The target is a GAF domain-containing protein from Chloroflexota.

Target sequence: MTVVLERLQPSQLQTAQVDIRVRVTSQVNITPFVARQKVNVLMLDKVGNLLHGGEPEMVLSDRLYWRVPVLLSTPSRGLLGQVGAILVNARTGETVADDTTLQDIADHAQRLFASSAL

Starting minibinder sequence: QKKYNFPEYPRFAYDPGRAKAQPFFRIRINSVDELLDVLEEIIEKFKFSDDVEIEVSLRRASSKVVKEAKKILKELKKKNPKIKFKLSSEEELQ

Co-folded model of the target and the binder:
């Protein structure tokens, strides 16, 4: 005897609820102060002397990083704004920046500086 | 090839008195059919990380679904011996 199953309504075809938890464990060898200083040095060396690191925050991307905002300031006008951010490997201290990232920061800083009306 | 959006910058507490941080995040999917694809994307995203643990939790799963999930994790563990895989399940009896 052949039994033909009728198509069930979609609301009656419950699949499993699947929850995936991903935990990433990493050493934190780089302090916020060191991360900030690495970005200060990188900006001075590759981009310009009016750029400096702001308050870092710890983030998880493909691994654990300090995300250091890059800020534009002038002596006469103070802080003008953020022009980008640099990731610093929280374990190794390696800065993550290629030429495109650095150029984007430089371009943003030029636009922000020009648009500040003084 | 299907891609899932992972949190790019998840916030978590930093404790300056600790030498390690253990951030985590969760992904929910509604079918075991997507499990392999999601896990392969997770593995690729974190392939350079030091220590990755992946826990798969099944709720309302038939024994067939549980067996499929176990098979997937077994194969992924063979390919990725440094990753810790865990499976937990709450079988639905109907």
């Amino acid at each position: 005897m052949t039994v033909v199953l009728e198509r069930l309504q979609p609301s009656q075809l419950q699949t499993a609820q699947v929850d995936i938890r991903v935990r990433v464990t990493s050493q934190v060898n780089i302090t916020p102060f060191v991360a900030r200083q690495k970005v200060n040095v990188l900006m001075l060396d590759k981009v310009g002397n009016l750029l400096h690191g702001g308050e870092p925050e710890m983030v998880l991307s493909d691994r654990l990083y300090w995300r250091v905002p890059v800020l534009l300031s002038t002596p006469s006008r103070g802080l003008l704004g953020q022009v980008g951010a640099i990731l610093v490997n929280a374990r190794t201290g390696e800065t993550v920046a290629d030429d495109t990232t650095l150029q984007d920061i430089a371009d943003h800083a030029q636009r922000l500086f020009a648009s500040s009306a003084l | 090839q299907k891609k899932y959006n992972f949190p790019e910058y998840p916030r978590f507490a930093y404790d300056p008195g600790r030498a390690k941080a253990q951030p985590f995040f969760r992904i929910r999917i509604n079918s075991v059919d997507e499990l392999l694809d999601v896990l392969e994307e997770i593995i690729e995203k974190f392939k350079f990380s030091d220590d990755v643990e992946i826990e798969v939790s099944l709720r309302r799963a038939s024994s067939k679904v549980v067996k499929e999930a176990k098979k997937i994790l077994k194969e992924l563990k063979k390919k990725n011996p440094k990753i810790k895989f865990k499976l937990s399940s709450e079988e639905e009896l109907q």

Nothing here was measured at the bench: the structures and the binding outcomes are all predictions.

Step 1 changed the binder from F to Y at position 48, L to F at position 58 and R to Q at position 60, and was predicted to leave the stability of the complex about the same. In the binder's third strand, F58 rested against target V18 as the leucine had. The two loop positions were peripheral: Y48 still only grazed target R63, and Q60 lost a faint contact with target A16. The starting design was kept.

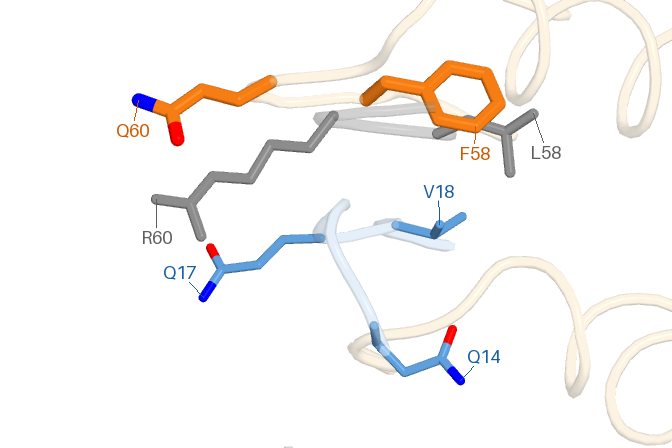
L to F at position 58 and R to Q at position 60, with old side chains in gray, new ones in orange, and target Q14, Q17 and V18 in blue. Dashes in these pictures mark polar contacts in a single prediction; the text follows the consensus of the predictions, so the two can differ.

Step 2, R to S at position 59, was predicted neither to stabilize nor to destabilize the complex, and was not kept. Both residues paired with target Q17 through a backbone hydrogen bond from the third strand. Such a bond does not use the side chain, which probably explains why a much shorter one was tolerated.

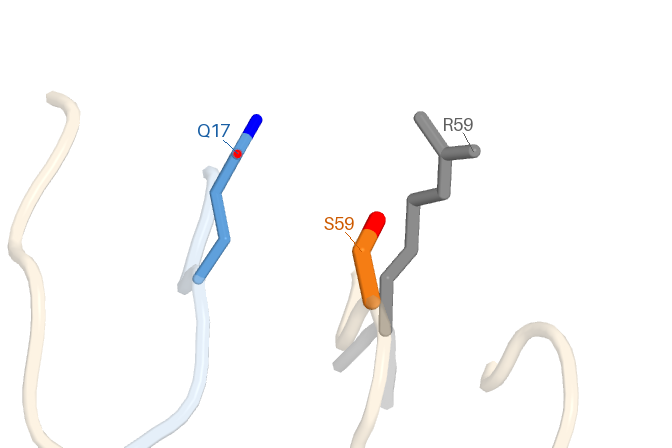
R to S at position 59, beside target Q17.

In step 3, K to H at position 45 made no appreciable difference to predicted stability. The lysine, in the binder's first helix, had only brushed target S61 and D62. Histidine lay against both and hydrogen-bonded to the backbone of target S61. The closer contact with this loop brought no evident benefit, and the binder kept K45.

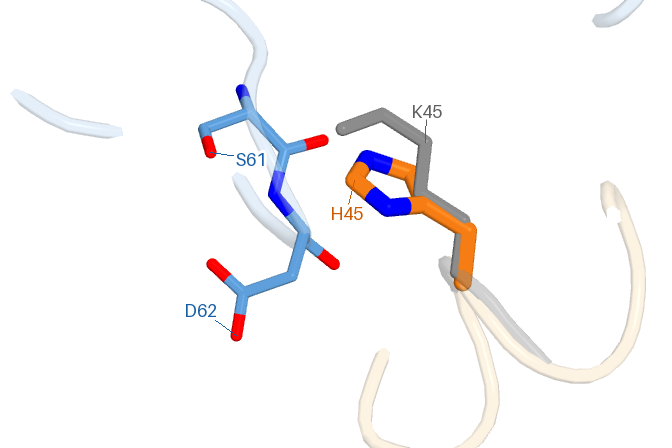
K to H at position 45, with target S61 and D62.

Step 4 combined K to R at position 45, I to W at position 54 and A to Y at position 61, and was predicted to destabilize the complex. Binder R45 reached the backbone of target S61, as histidine had. Neither W54 in the third strand nor Y61 in a loop held a lasting contact with the target, whereas I54 had lightly touched target I20 and R21, and A61 target A16. The bulky rings may have fitted the binder poorly, but no change was isolated, and all were dropped.

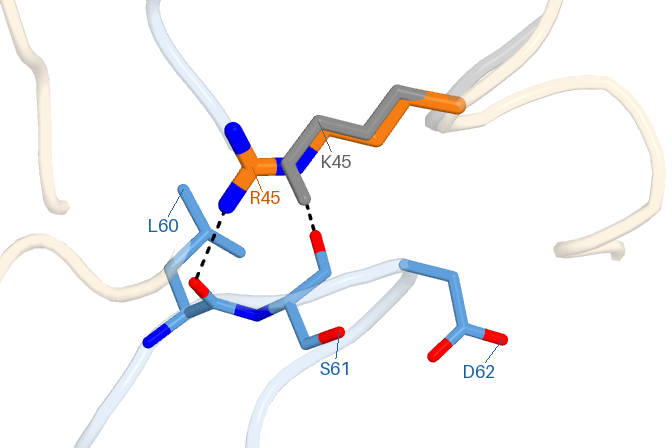
K to R at position 45, with target L60, S61 and D62.

Predicted stability stayed about level in step 5, S to D at position 31. The serine sat in a binder loop at the fringe of target T15, A16 and V18, and aspartate kept only a glancing contact with A16. None of these offered the new charge a positive partner, and the change was set aside.

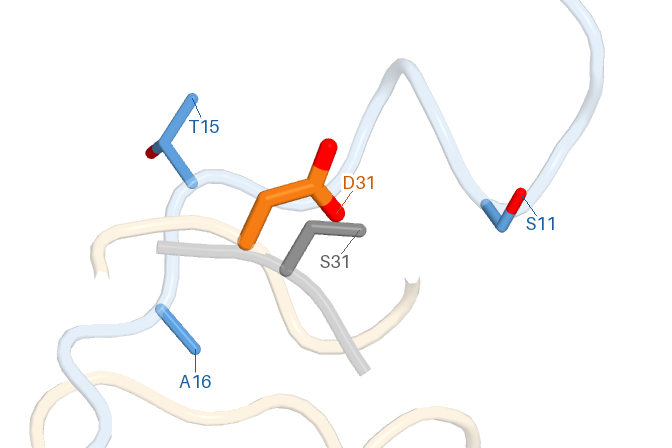
S to D at position 31, near target S11, T15 and A16.

Step 6 brought A to G at position 19, Q to T at position 22 and F to Y at position 46, with an essentially neutral predicted effect on the complex. In the binder's second strand, G19 kept the backbone pairing with target V28 and added a hydrogen bond to target Q27. Binder T22 reproduced glutamine's contacts with target R23 and T25. In the helix, Y46 stayed against target V24, L60 and D62 but left V22. The starting design remained the best design so far.

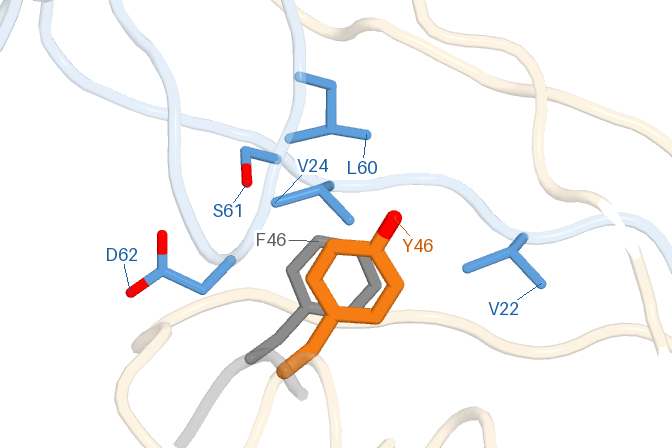
F to Y at position 46, among target V22, V24, L60, S61 and D62.

With E to A at position 55, step 7 left the modelled complex about as stable as before. This third-strand residue bonded to the backbone of target R21, and alanine did so too. The negative charge seemed dispensable in this design, but removing it gained nothing, so the glutamate stayed.

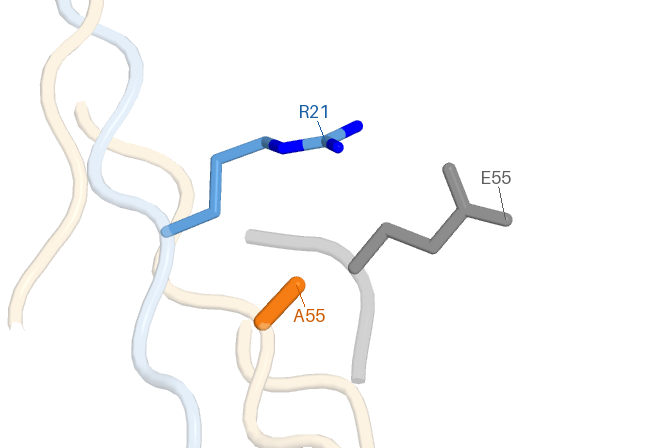
E to A at position 55, opposite target R21.

Step 8, E to D at position 8, was also predicted to be neutral and was not carried forward. The glutamate, in a binder loop, had skimmed target L60 and S61, and the shorter aspartate skimmed only L60. Keeping the same charge at so marginal a site presumably altered little.

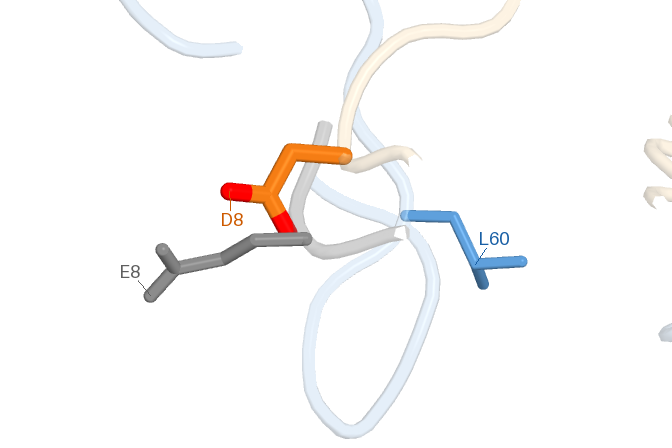
E to D at position 8, near target L60.

Step 9 joined A to G at position 19, P to V at position 23 and S to G at position 57, and was predicted to stabilize the complex. These strand positions kept their backbone bonds to target V28, V24 and D19, respectively. Binder V23 still touched target L64, though it gave up proline's contact with L60. Elsewhere, binder A21 met target M58 and binder F48 met target L60, while the salt bridge from binder R11 to target E57 and the contact of binder F25 with target L60 disappeared.

Valine favors an extended backbone, whereas proline restricts it and lacks an amide hydrogen, so a more regular second strand is a plausible explanation. The changes came together, however, and none can take the credit alone. All three entered the best design so far.

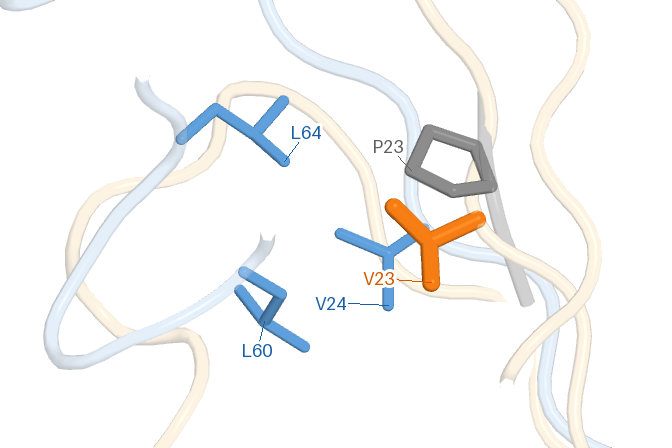
P to V at position 23, with target V24, L60 and L64.

F to L at position 12, in step 10, was predicted to stabilize the complex further and was kept. From the binder's first strand, phenylalanine had touched target M58, V59, L60 and L64, while leucine reached only M58 and V59. A smaller hydrophobic side chain may have sat more comfortably on this nonpolar patch, although the contacts alone do not explain the gain.

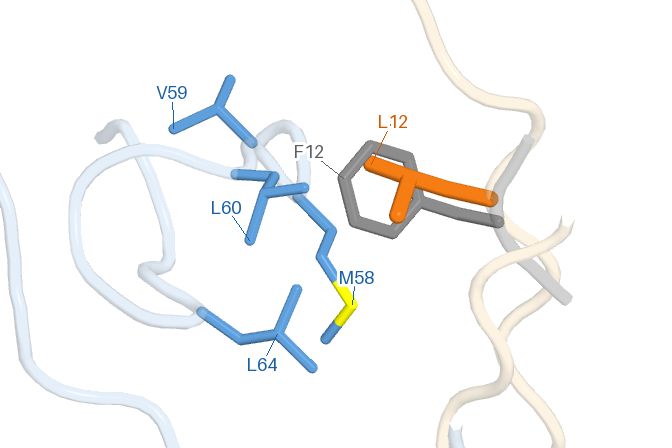
F to L at position 12, with target M58, V59, L60 and L64.

Step 11 introduced F to Y at position 24, N to V at position 30 and D to Q at position 33. Together they were predicted to destabilize the complex greatly, and they were discarded. Binder Y24 added target R21 to its contact with R23, and V30, in a loop, exchanged a slight contact with target A16 for packing against Q12 and a backbone bond to Q17. In the helix, Q33 lost the aspartate's contact with target L13. The binder also shifted on the target, and its K20 and Q22 stopped packing against target T25. That rearrangement may have outweighed the local gains.

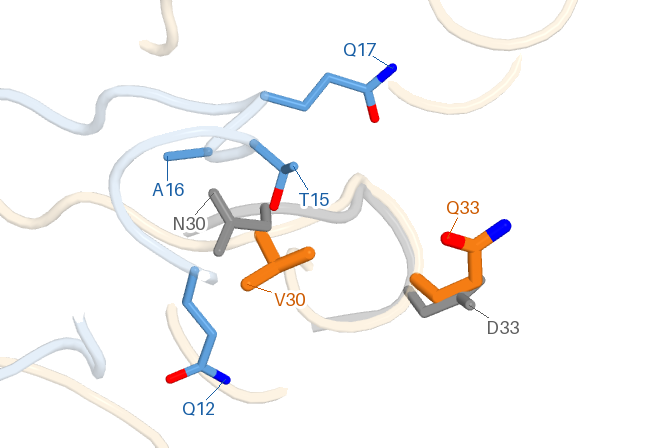
N to V at position 30 and D to Q at position 33, with the old binder laid onto the new pose beside target Q12, T15, A16 and Q17.

Step 12 introduced R to K at position 26, F to Y at position 46 and S to F at position 49, a set predicted to stabilize the complex. The serine, in the loop before the binder's third strand, had hardly reached the target. Phenylalanine settled against target V24, S26, L60, D62, R63 and L64. Binder Y46 kept the existing contacts with target V24 and L60. Binder K26 lay against target D19 and R21, without arginine's salt bridge to the former or its close approach to the positive charge of the latter.

Covering target V24, L60 and L64 with an aromatic ring is an attractive explanation, though relief of charge repulsion could also have contributed, and this step did not separate them. All three changes were carried forward.

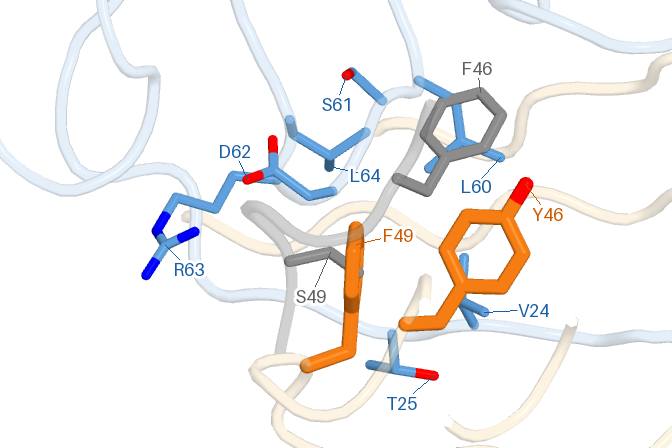
S to F at position 49 and F to Y at position 46, with target V24, T25 and L60 through L64.

In step 13, F to P at position 48 was predicted to destabilize the complex and was rejected. The phenylalanine had leaned on target R63, and proline made no lasting contact. An aromatic ring can lie favorably along an arginine, and tyrosine had been tolerated here in step 1. Losing the ring, or constraining the loop next to binder F49, could account for the result.

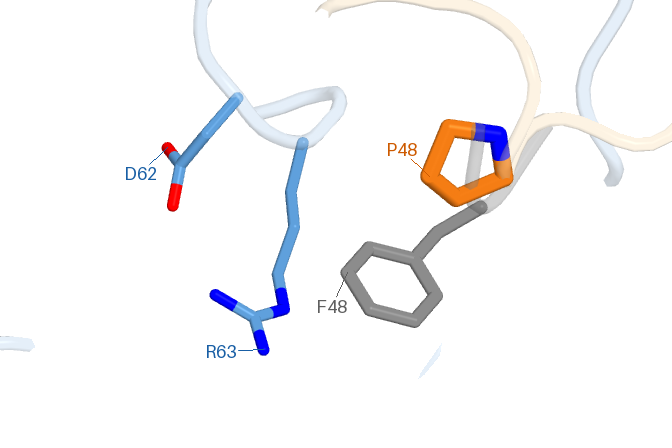
F to P at position 48, beside target D62 and R63.

Step 14, V to A at position 56, was likewise predicted to destabilize the complex, so valine stayed. Both residues made only faint contact with target V18 and D19, which offers little explanation. Valine may have supported the binder's third strand through its preference for extended structure or its packing within the binder.

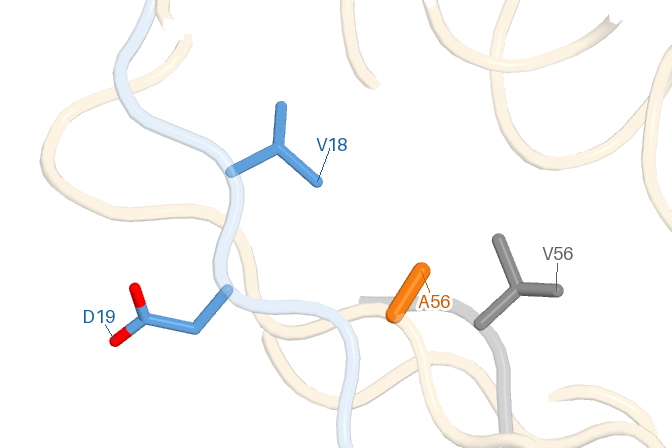
V to A at position 56, near target V18 and D19.

Step 15 grouped F to Y at position 24, R to Q at position 28 and V to R at position 56, and the predicted destabilization was large. In the second strand, Q28 replaced a salt bridge to target D19 with hydrogen bonds to Q17 and D19, and Y24 again touched target R21 and R23. Binder R56 brought a charged side chain against nonpolar target V18, and the salt bridge from binder D51 to target R23 was lost. Weaker charge pairing and removal of the valine were both plausible causes. None of the changes was kept.

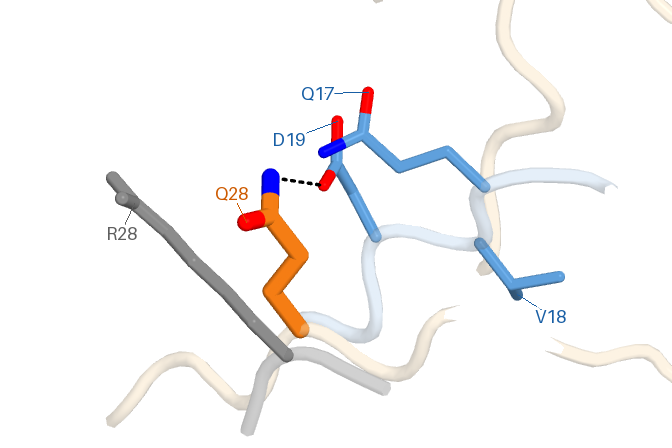
R to Q at position 28, with the old binder laid onto the new pose beside target Q17, V18 and D19.

F to E at position 49, the only change in step 16, was predicted to destabilize the complex severely. Glutamate still touched target V24, and formed a hydrogen bond to target S26 and a salt bridge to target R91. It abandoned the ring's contacts with target L60, D62, R63 and L64. The polar bonds apparently could not replace hydrophobic coverage of this patch, and the binder retained F49.

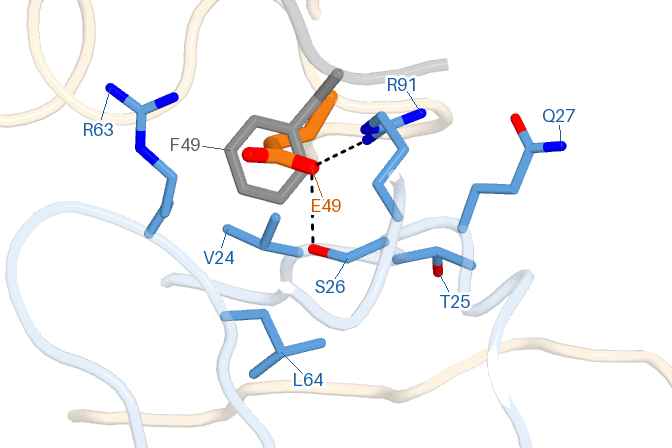
F to E at position 49, with target V24 through Q27, R63, L64 and R91.

Step 17 made the change Q to T at position 22 alone, and predicted stability hardly moved. Threonine preserved the hydrogen bond to target T25 and the packing against target R23, although it no longer packed against T25. As in step 6, either polar side chain seemed adequate, and glutamine was kept.

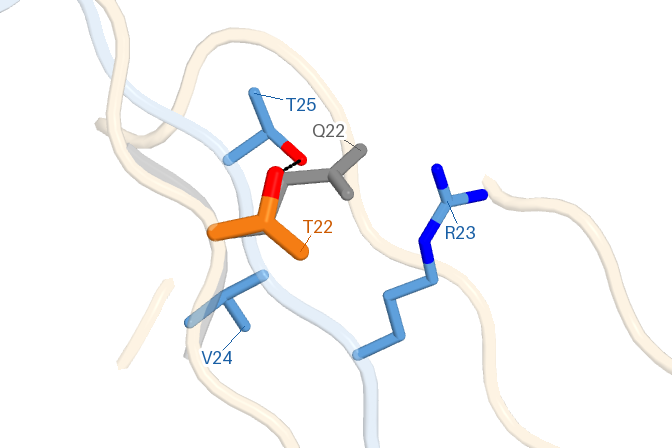
Q to T at position 22, along target R23, V24 and T25.

In step 18, F to Y at position 25 was predicted to destabilize the complex sharply and was rejected. From the second strand, phenylalanine had nestled among target L5, L8, V22 and L60. Tyrosine kept the backbone bond and packing with V22 but lost the leucines, and binder F49 came away from target L64. A hydroxyl is costly to bury without a hydrogen-bonding partner, which probably made it a poor fit for this nonpolar site.

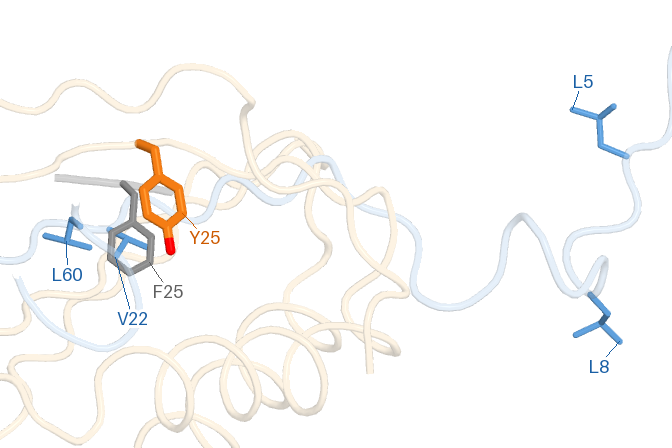
F to Y at position 25, among target L5, L8, V22 and L60.

The best design overall came from step 12 and was predicted to form a far more stable complex than the starting design. It carried G19, V23 and G57 from step 9, L12 from step 10, and K26, Y46 and F49 from step 12.

Final sequence: QKKYNFPEYPRLAYDPGRGKAQVFFKIRINSVDELLDVLEEIIEKYKFFDDVEIEVGLRRASSKVVKEAKKILKELKKKNPKIKFKLSSEEELQ

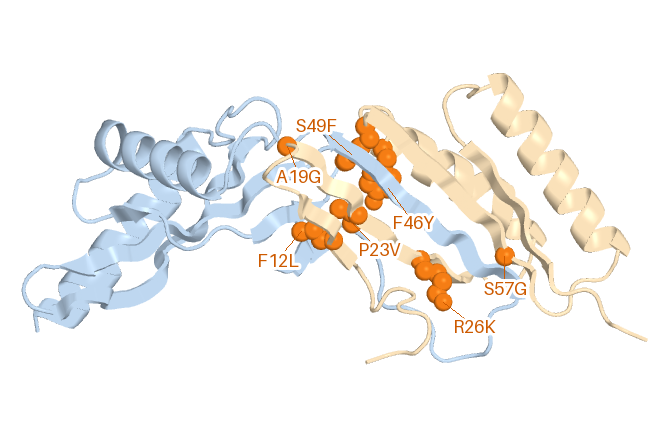
The whole final complex, with the target in pale blue, the binder in pale orange and side chains that differ from the start as orange spheres.

For this target, the predictions favored a binder whose second and third strands paired through their backbones with target Q17 through V28. That pairing tolerated small side chains at binder positions 19, 55, 57 and 59. Valine was preferred to alanine at position 56, and valine in place of proline at position 23 belonged to a favorable set. Along these strands, the best design matched charges, setting binder R28 against target D19, binder D51 and E53 against target R23, and binder D50 against target R91.

The clearest predicted preferences were hydrophobic: binder F25 among target L5, L8, V22 and L60, and binder F49 over target V24, L60 and L64. Around them, the favored design placed an aromatic ring at position 48 beside target R63, leucine at position 12 on target M58, and helix residues L35, V38, L39, I42 and Y46 along target I20, V22 and V24. The predictions argued against a hydroxyl on the ring at binder position 25, a negative charge at 49, proline at 48 and trimming the valine at 56. Tyrosine at 24, glutamine at 28 and arginine at 56 appeared only in unfavorable combinations, so their individual costs remained uncertain.